# Reshaping a nanobody against an ArnR1-like protein

The starting design is a 113-residue nanobody modelled against a largely helical surface of its target, an ArnR1-like winged helix-turn-helix domain-containing protein from Nitrososphaerota. All structures and outcomes here are computed predictions, untested by experiment.

Target sequence: MSKHQYRSEMGIISDILRVVLDCDRHGTIISSISRSANLSHYTAIEKCQKLIDFGLMKSTNDGRTRTFTITEKGIHFFQELQKFLETVQEIKIRY

Starting design: QVQLQESGGGLVQPGGSLRLSCAASGTIFSSYLVGWYRQAPGKERELVASITRSGTITYAESVEGRFTISRDNVKNTLYLQMNSLKPEDTAMYYCRDYKYNSWGQGTQVTVSS

Predicted complex (target, then binder):
Amino acid sequence: MSKHQYRSEMGIISDILRVVLDCDRHGTIISSISRSANLSHYTAIEKCQKLIDFGLMKSTNDGRTRTFTITEKGIHFFQELQKFLETVQEIKIRY
Amino acid sequence: QVQLQESGGGLVQPGGSLRLSCAASGTIFSSYLVGWYRQAPGKERELVASITRSGTITYAESVEGRFTISRDNVKNTLYLQMNSLKPEDTAMYYCRDYKYNSWGQGTQVTVSS
């Protein structure tokens, strides 16, 4: 059935931001986010909208395609999130 | 895997300038995010500046307007131009590649009269 492991909310957010960070200046579309972050289409839309509401991401729509890009605040958040996740990993290794 | 080597540190008087370089080997600098960090004695390592694959740049508030990050994908090198240096900028400076989660060995910057 599924080989994916359970992810925390922060893990999901990290994966979404990483996918959007890895785009060129044209941005990333929802299907790419859904696929690369291993999310249902509905969940990807919901999480991306939440990230937009917090100012970590933005989207543009040219009437045909909605694309997502990360903001400067989003990059800062991603970096702090990586520091936090690394700390959690180190604690697990010790135990 | 990428190996990172910082250079360009040294001793400089307040108000002076230094240019740090970070050369990558083993593979190309293809990371979605690369940056410069620094660590002063007794302090935690802190972000100084970062740049994304698309060219979006972030600076720590303490260095904004004085430091400039850039990357040269042909030379596979990340730079940090540091102007108007202050004693508070004294630290070991490291580059980081988030794709490979790699750090360099560091280069010492010392600002004193």
């Amino acid at each position: 059935m599924s080989k994916h492991q359970y992810r925390s909310e922060m893990g999901i957010i990290s994966d979404i931001l990483r996918v959007v960070l890895d785009c060129d200046r044209h941005g990333t579309i929802i299907s790419s986010i859904s696929r690369s972050a291993n999310l249902s289409h509905y969940t990807a839309i919901e999480k991306c909208q939440k990230l937009i509401d917090f100012g970590l991401m933005k989207s543009t729509n040219d009437g045909r395609t909605r694309t997502f890009t990360i903001t400067e605040k989003g990059i800062h958040f991603f970096q702090e999130l990586q520091k936090f996740l690394e700390t959690v990993q180190e604690i697990k290794i010790r135990y | 895997q990428v190996q990172l080597q910082e250079s360009g540190g040294g001793l400089v008087q307040p108000g002076g300038s230094l240019r740090l370089s970070c050369a990558a080997s083993g593979t190309i600098f293809s990371s979605y995010l690369v940056g410069w960090y620094r660590q002063a004695p007794g302090k935690e390592r802190e972000l100084v500046a970062s740049i994304t694959r698309s060219g979006t740049i972030t600076y720590a508030e303490s260095v904004e307007g004085r430091f400039t990050i850039s990357r040269d994908n042909v030379k596979n090198t990340l730079y940090l131009q540091m102007n108007s240096l202050k004693p508070e900028d004294t630290a070991m400076y490291y580059c980081r590649d988030y794709k490979y989660n790699s750090w360099g060995q560091g280069t010492q910057v010392t600002v004193s009269s």

Numbering is sequential along each chain, not by an antibody scheme. In the binder's CDR1 loop, Tyr32 rests on target Arg18, Leu21, Asp22 and Phe78, and Leu33 on target Phe78 and Gln79. In CDR2, Ser50 hydrogen-bonds to target Gln79, while Thr52 and Thr56 meet target Ile75. CDR3's Tyr98 lies against target Gln79 and Gln82. Binder Glu44, Arg53 and Arg96 form salt bridges with target Lys83, Asp22 and Glu86, respectively.

Each variant makes replacements in the template, the best binder design so far.

## 1. Tyr32Ser + Ser50Tyr + Ile57Leu

Problem: Which binds more strongly, this variant or the template?

Solution: The template is predicted to, by far. The variant cannot be placed reliably on the target. Tyrosine may be too bulky where binder Ser50 hydrogen-bonds to target Gln79, and serine at 32 offers little packing surface, but the effects cannot be separated.

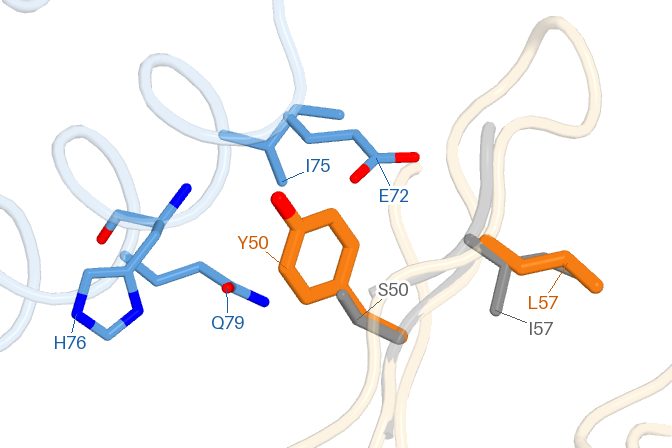
Ser50Tyr + Ile57Leu laid onto the template's pose, with old side chains gray, new ones orange, and target Glu72, Ile75, His76 and Gln79 blue. These views use one predicted model apiece and draw its polar contacts as dashes; the text goes by what most predictions agree on, which may be fewer bonds.

## 2. Leu33Ile + Arg53Gln + Arg96Gln

Problem: Would this variant bind more weakly than the template, or more strongly?

Solution: Far more weakly, the prediction says, and no dependable pose emerges. Neutral glutamines cannot keep the salt bridges to target Asp22 and Glu86, a plausible cause, though Leu33Ile may contribute.

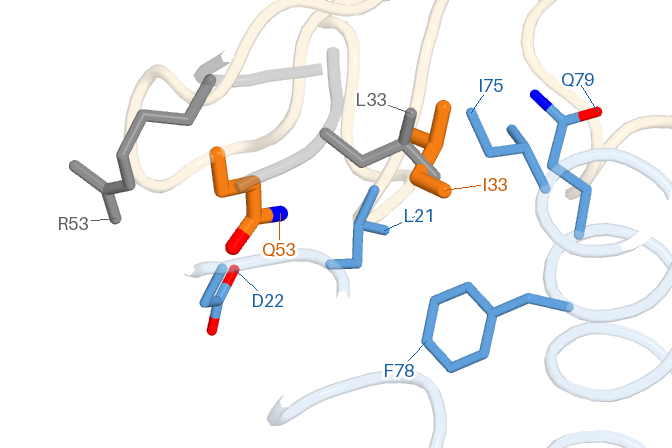
Leu33Ile + Arg53Gln beside target Leu21, Asp22, Phe78 and Gln79.

## 3. Leu33Arg

Problem: What does this replacement do to binding?

Solution: Predicted binding falls sharply, leaving the pose uncertain. Binder Leu33 lies against target Phe78 and Gln79, where a long, charged side chain probably fits poorly.

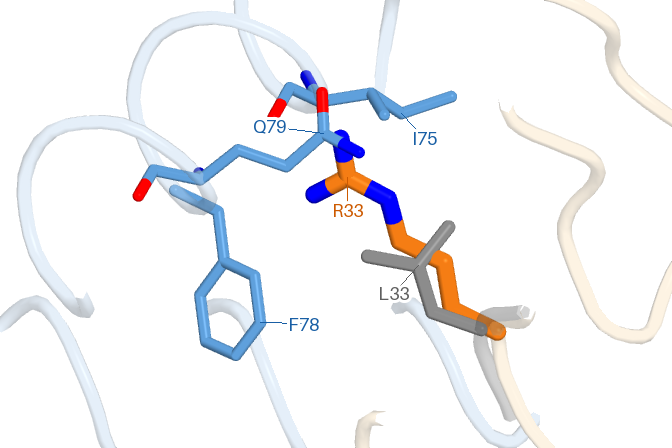
Leu33Arg laid onto the template's pose, near target Ile75, Phe78 and Gln79.

## 4. Thr52Ser + Thr58Tyr

Problem: Should this variant bind worse than the template?

Solution: No, it is expected to bind better, and becomes the template. Binder Thr58 only grazes target Glu72 and Ile75, whereas tyrosine lies against Ile75 and His76 and hydrogen-bonds to the latter. That may outweigh the looser contact of binder Ser52 with target Leu21 and Ile75. Binder Leu33 also gains contact with target Leu21.

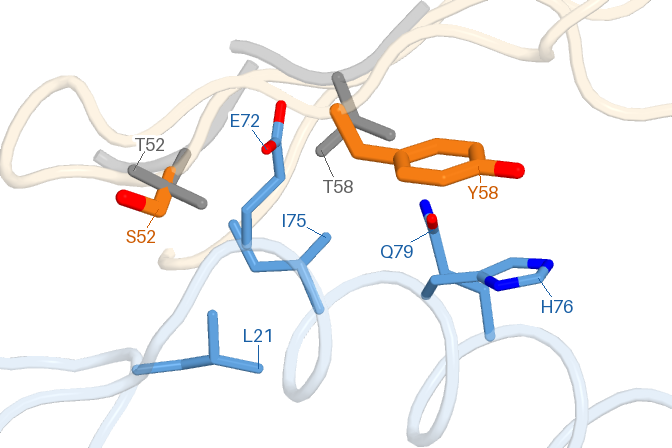
Thr52Ser + Thr58Tyr with target Leu21, Glu72, Ile75 and His76.

## 5. Tyr32Met + Arg53Lys + Tyr58Leu

Problem: How does this variant rank against the template?

Solution: It appears stronger in the model and becomes the template. Binder Met32 keeps tyrosine's partners. Binder Lys53 retains the salt bridge to target Asp22, adding packing and a hydrogen bond to its backbone. Binder Leu58 gives up a hydrogen bond but covers target Glu72, Ile75 and His76. Elsewhere, binder Ser54 meets target Arg25, and binder Tyr98 loses a hydrogen bond to target Gln79. This comparison alone credits no single replacement.

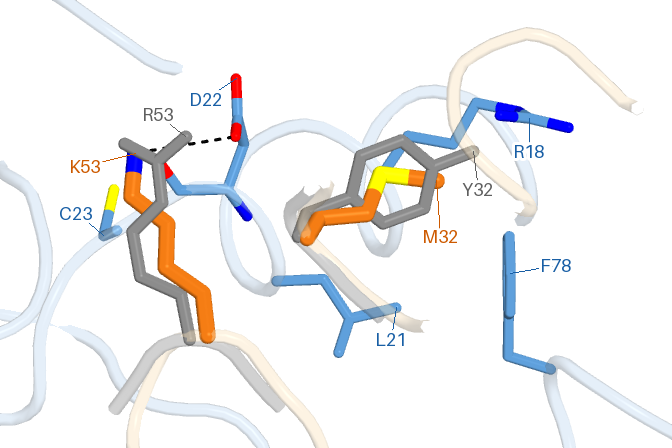
Tyr32Met + Arg53Lys with target Arg18, Leu21, Asp22 and Phe78.

## 6. Leu33Gln + Lys99Leu

Problem: Would binding be weaker or stronger than the template's?

Solution: Much weaker, as computed, with no trustworthy pose. Binder Lys99 hardly reaches the target, so the likelier cause is polar glutamine displacing leucine from target Ile75, Phe78 and Gln79.

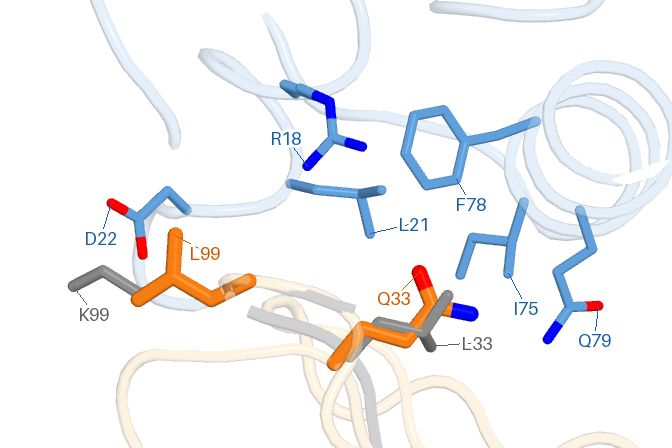
Leu33Gln + Lys99Leu laid onto the template's pose, near target Arg18, Asp22, Ile75 and Phe78.

## 7. Leu58Tyr

Problem: What is the consequence for binding?

Solution: Reduced binding is predicted. Tyrosine regains its hydrogen bond to target His76, as does binder Tyr98 to target Gln79, but leucine's packing against target Glu72 and Ile75 disappears. Close fit seems to matter more here than those bonds.

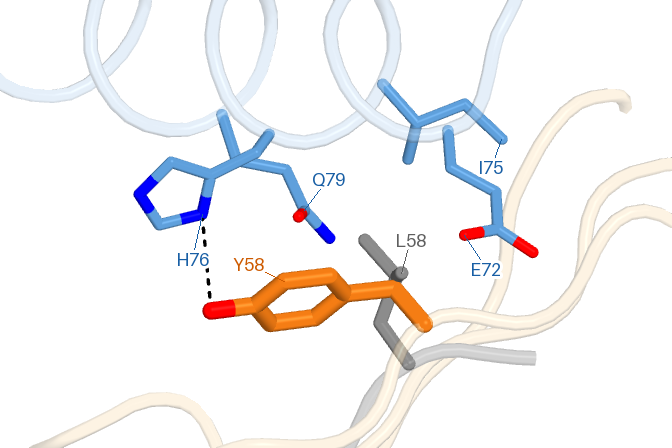
Leu58Tyr beside target Glu72, Ile75, His76 and Gln79.

## 8. Thr56Ile

Problem: Is this variant likely to bind worse than the template?

Solution: No, it is predicted to bind better, and is the new template. Isoleucine keeps threonine's contacts with target Glu72 and Ile75 and also reaches Ile70. Both side chains branch near the backbone, but the longer, nonpolar one probably suits the two target isoleucines better.

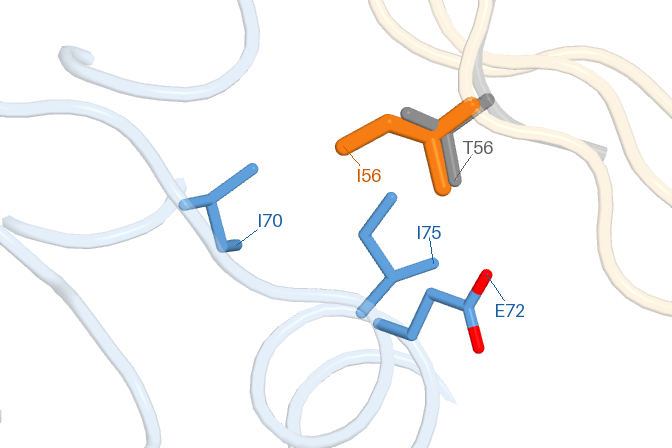
Thr56Ile beside target Ile70, Glu72 and Ile75.

## 9. Met32Tyr + Lys99Arg

Problem: Which holds the target more tightly, variant or template?

Solution: Neither; they look equivalent in the model, so the template stays. Binder Tyr32 touches the same residues as methionine, and binder Arg99 turns a glancing contact into a salt bridge with target Asp22. The contacts do not explain why no gain follows.

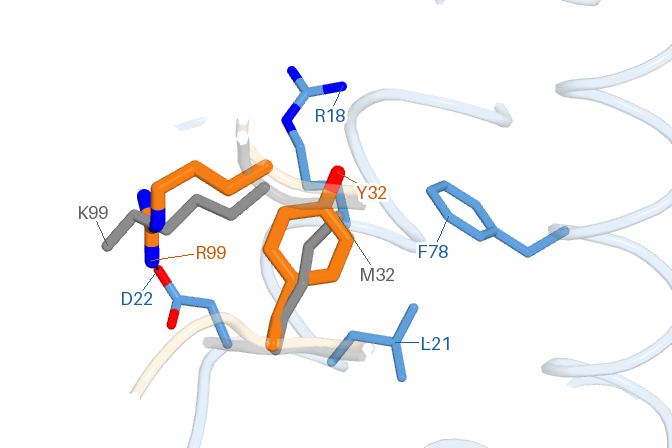
Met32Tyr + Lys99Arg with target Arg18, Leu21, Asp22 and Phe78.

## 10. Leu58Thr

Problem: Would this replacement weaken binding or strengthen it?

Solution: Weaken it, by prediction. Threonine only brushes target Glu72 and Gln79, and seems too short to reproduce leucine's packing across Glu72, Ile75 and His76.

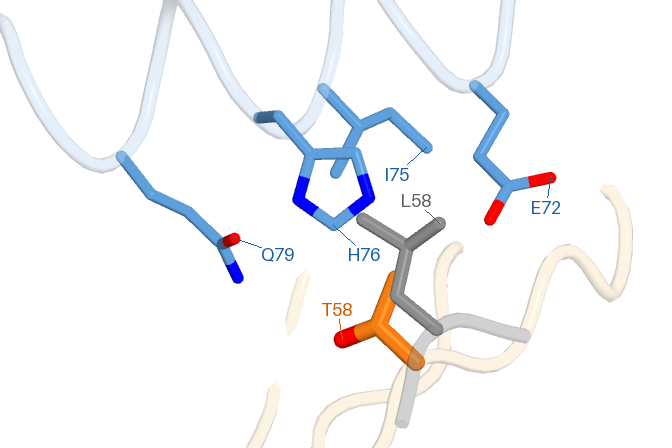
Leu58Thr beside target Glu72, Ile75, His76 and Gln79.

## 11. Ser50Val + Tyr98Ser

Problem: What is their combined effect on binding?

Solution: Predicted binding is greatly reduced, and the pose is unresolved. Valine lacks the hydroxyl that bonds to target Gln79, while serine at 98 lacks the ring that covers target Phe78, Gln79 and Gln82. Either loss could be responsible.

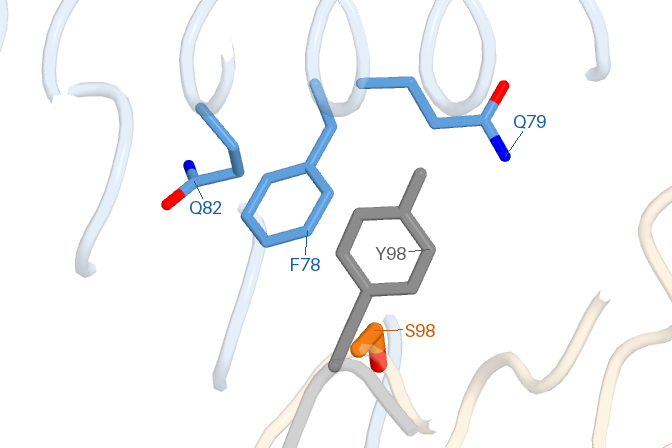
Tyr98Ser laid onto the template's pose, near target Phe78, Gln79 and Gln82.

## 12. Tyr98Pro

Problem: Should we expect worse binding than the template's?

Solution: Yes, far worse in the model, with no reliable placement. Binder Tyr98 supplies both ring packing and a backbone hydrogen bond to target Arg18. Proline removes the aromatic ring and constrains the backbone, so it may disturb both.

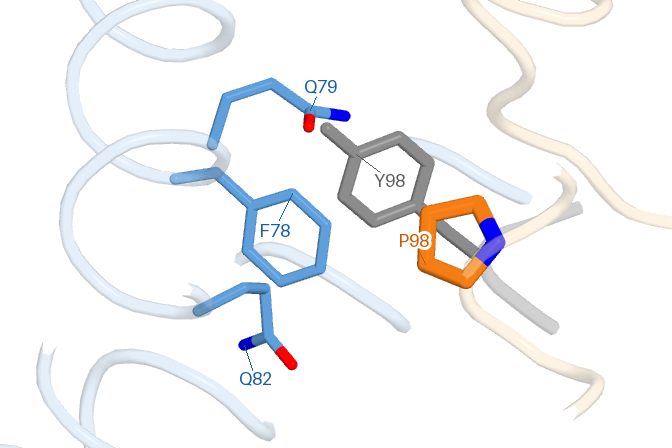
Tyr98Pro beside target Phe78, Gln79 and Gln82.

## 13. Ser52Leu + Leu58Arg + Tyr98His

Problem: Which ranks higher for binding, variant or template?

Solution: The template, by a wide predicted margin. Without a credible pose, the causes are tentative: leucine may crowd binder position 52, arginine brings charge beside target Ile75, and histidine offers target Phe78 a smaller ring.

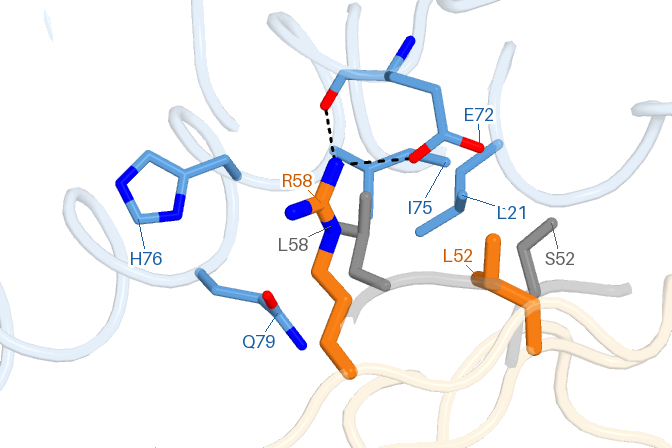
Ser52Leu + Leu58Arg with target Leu21, Glu72, Ile75 and His76.

## 14. Ile56Val + Arg96Trp

Problem: Would this variant bind less tightly than the template, or more?

Solution: Far less tightly, as modelled, and its placement is uncertain. Tryptophan cannot form the salt bridge to target Glu86, and valine may fall short of target Ile70. Neither replacement is tried alone.

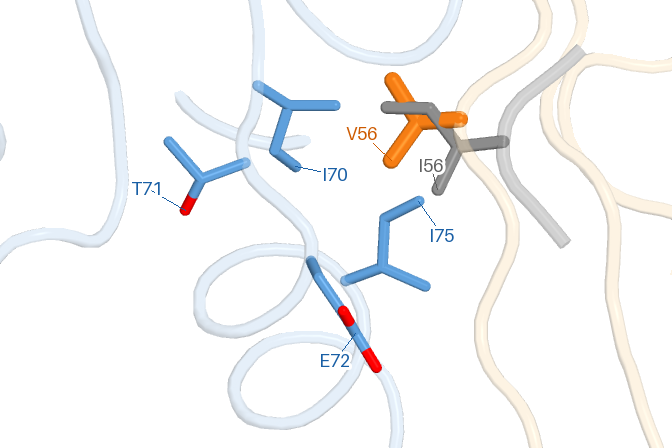
Ile56Val beside target Ile70, Thr71, Glu72 and Ile75.

## 15. Lys53Tyr + Ile56Leu

Problem: In short, what happens to binding?

Solution: It is predicted to drop steeply, with no convincing pose. Tyrosine removes the positive charge paired with target Asp22, and leucine's different branching may fit target Ile70 and Ile75 less well.

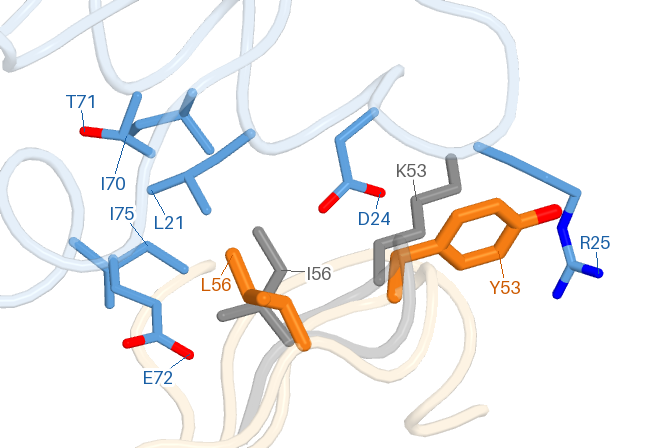
Lys53Tyr + Ile56Leu with target Leu21, Asp24, Arg25, Ile70 and Ile75.

## 16. Ser52Asp

Problem: Should this replacement leave binding worse than the template's?

Solution: Yes, it is expected to be much worse. Serine lightly touches target Leu21 and Ile75, whereas aspartate presses against Ile75. Binder Leu47 and Lys99 gain contacts with target Gln79 and Asp22, respectively, but the cost of placing a charge against a nonpolar surface probably dominates.

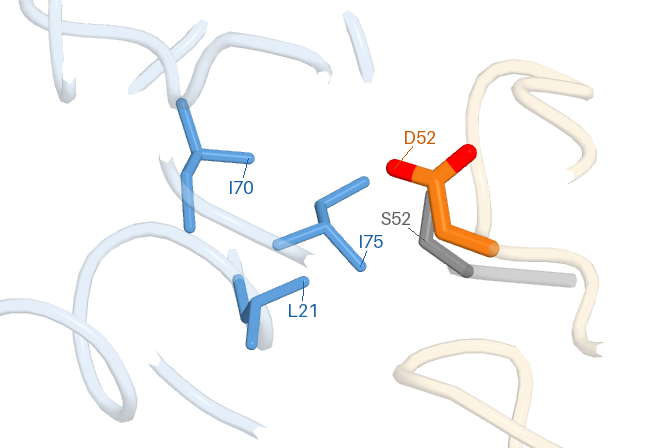
Ser52Asp beside target Leu21, Ile70 and Ile75.

## 17. Leu33Gln + Ile56Phe + Leu58Gln

Problem: Which is the stronger binder, this variant or the template?

Solution: The template is computed to be far stronger, and the variant has no dependable pose. All three replaced residues contact target Ile75. Two polar amides and a bulky ring plausibly disrupt that cluster, though their shares are unknown.

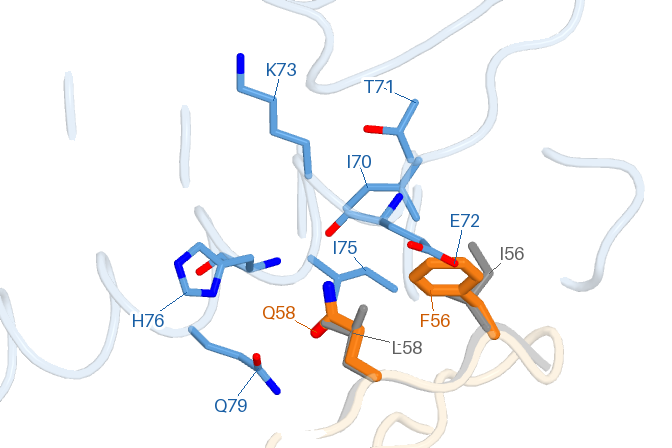
Ile56Phe + Leu58Gln laid onto the template's pose, near target Ile70, Glu72, Ile75 and His76.

## What this target wants from a binder

The best design is variant 8, carrying Tyr32Met + Thr52Ser + Arg53Lys + Thr56Ile + Thr58Leu. It is predicted to bind far better than the starting design, with moderate confidence in the modelled interface.

Final design: QVQLQESGGGLVQPGGSLRLSCAASGTIFSSMLVGWYRQAPGKERELVASISKSGIILYAESVEGRFTISRDNVKNTLYLQMNSLKPEDTAMYYCRDYKYNSWGQGTQVTVSS

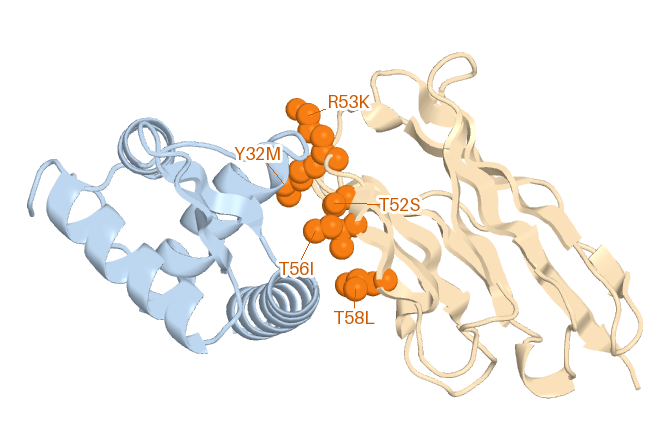
The final complex, with the target pale blue, the binder pale orange, and side chains that differ from the start as orange spheres.

The predictions favor aliphatic side chains around target Ile75: binder Leu33, Ile56 and Leu58, each supported by a single-replacement comparison. They also favor binder Tyr98 against target Phe78, Gln79 and Gln82. At binder position 32, methionine and tyrosine reach the same partners.

Around this core, the favored design pairs binder Glu44, Lys53 and Arg96 with target Lys83, Asp22 and Glu86, and keeps the small binder Ser50 hydrogen-bonded to target Gln79, although none of these is tested alone.

In the binder, the predictions argue against arginine at 33, aspartate at 52 and proline at 98, and, less directly, against removing the positive charges at 53 and 96. An extra hydrogen bond or salt bridge need not help; well-fitted nonpolar packing is the clearest route to better predicted binding.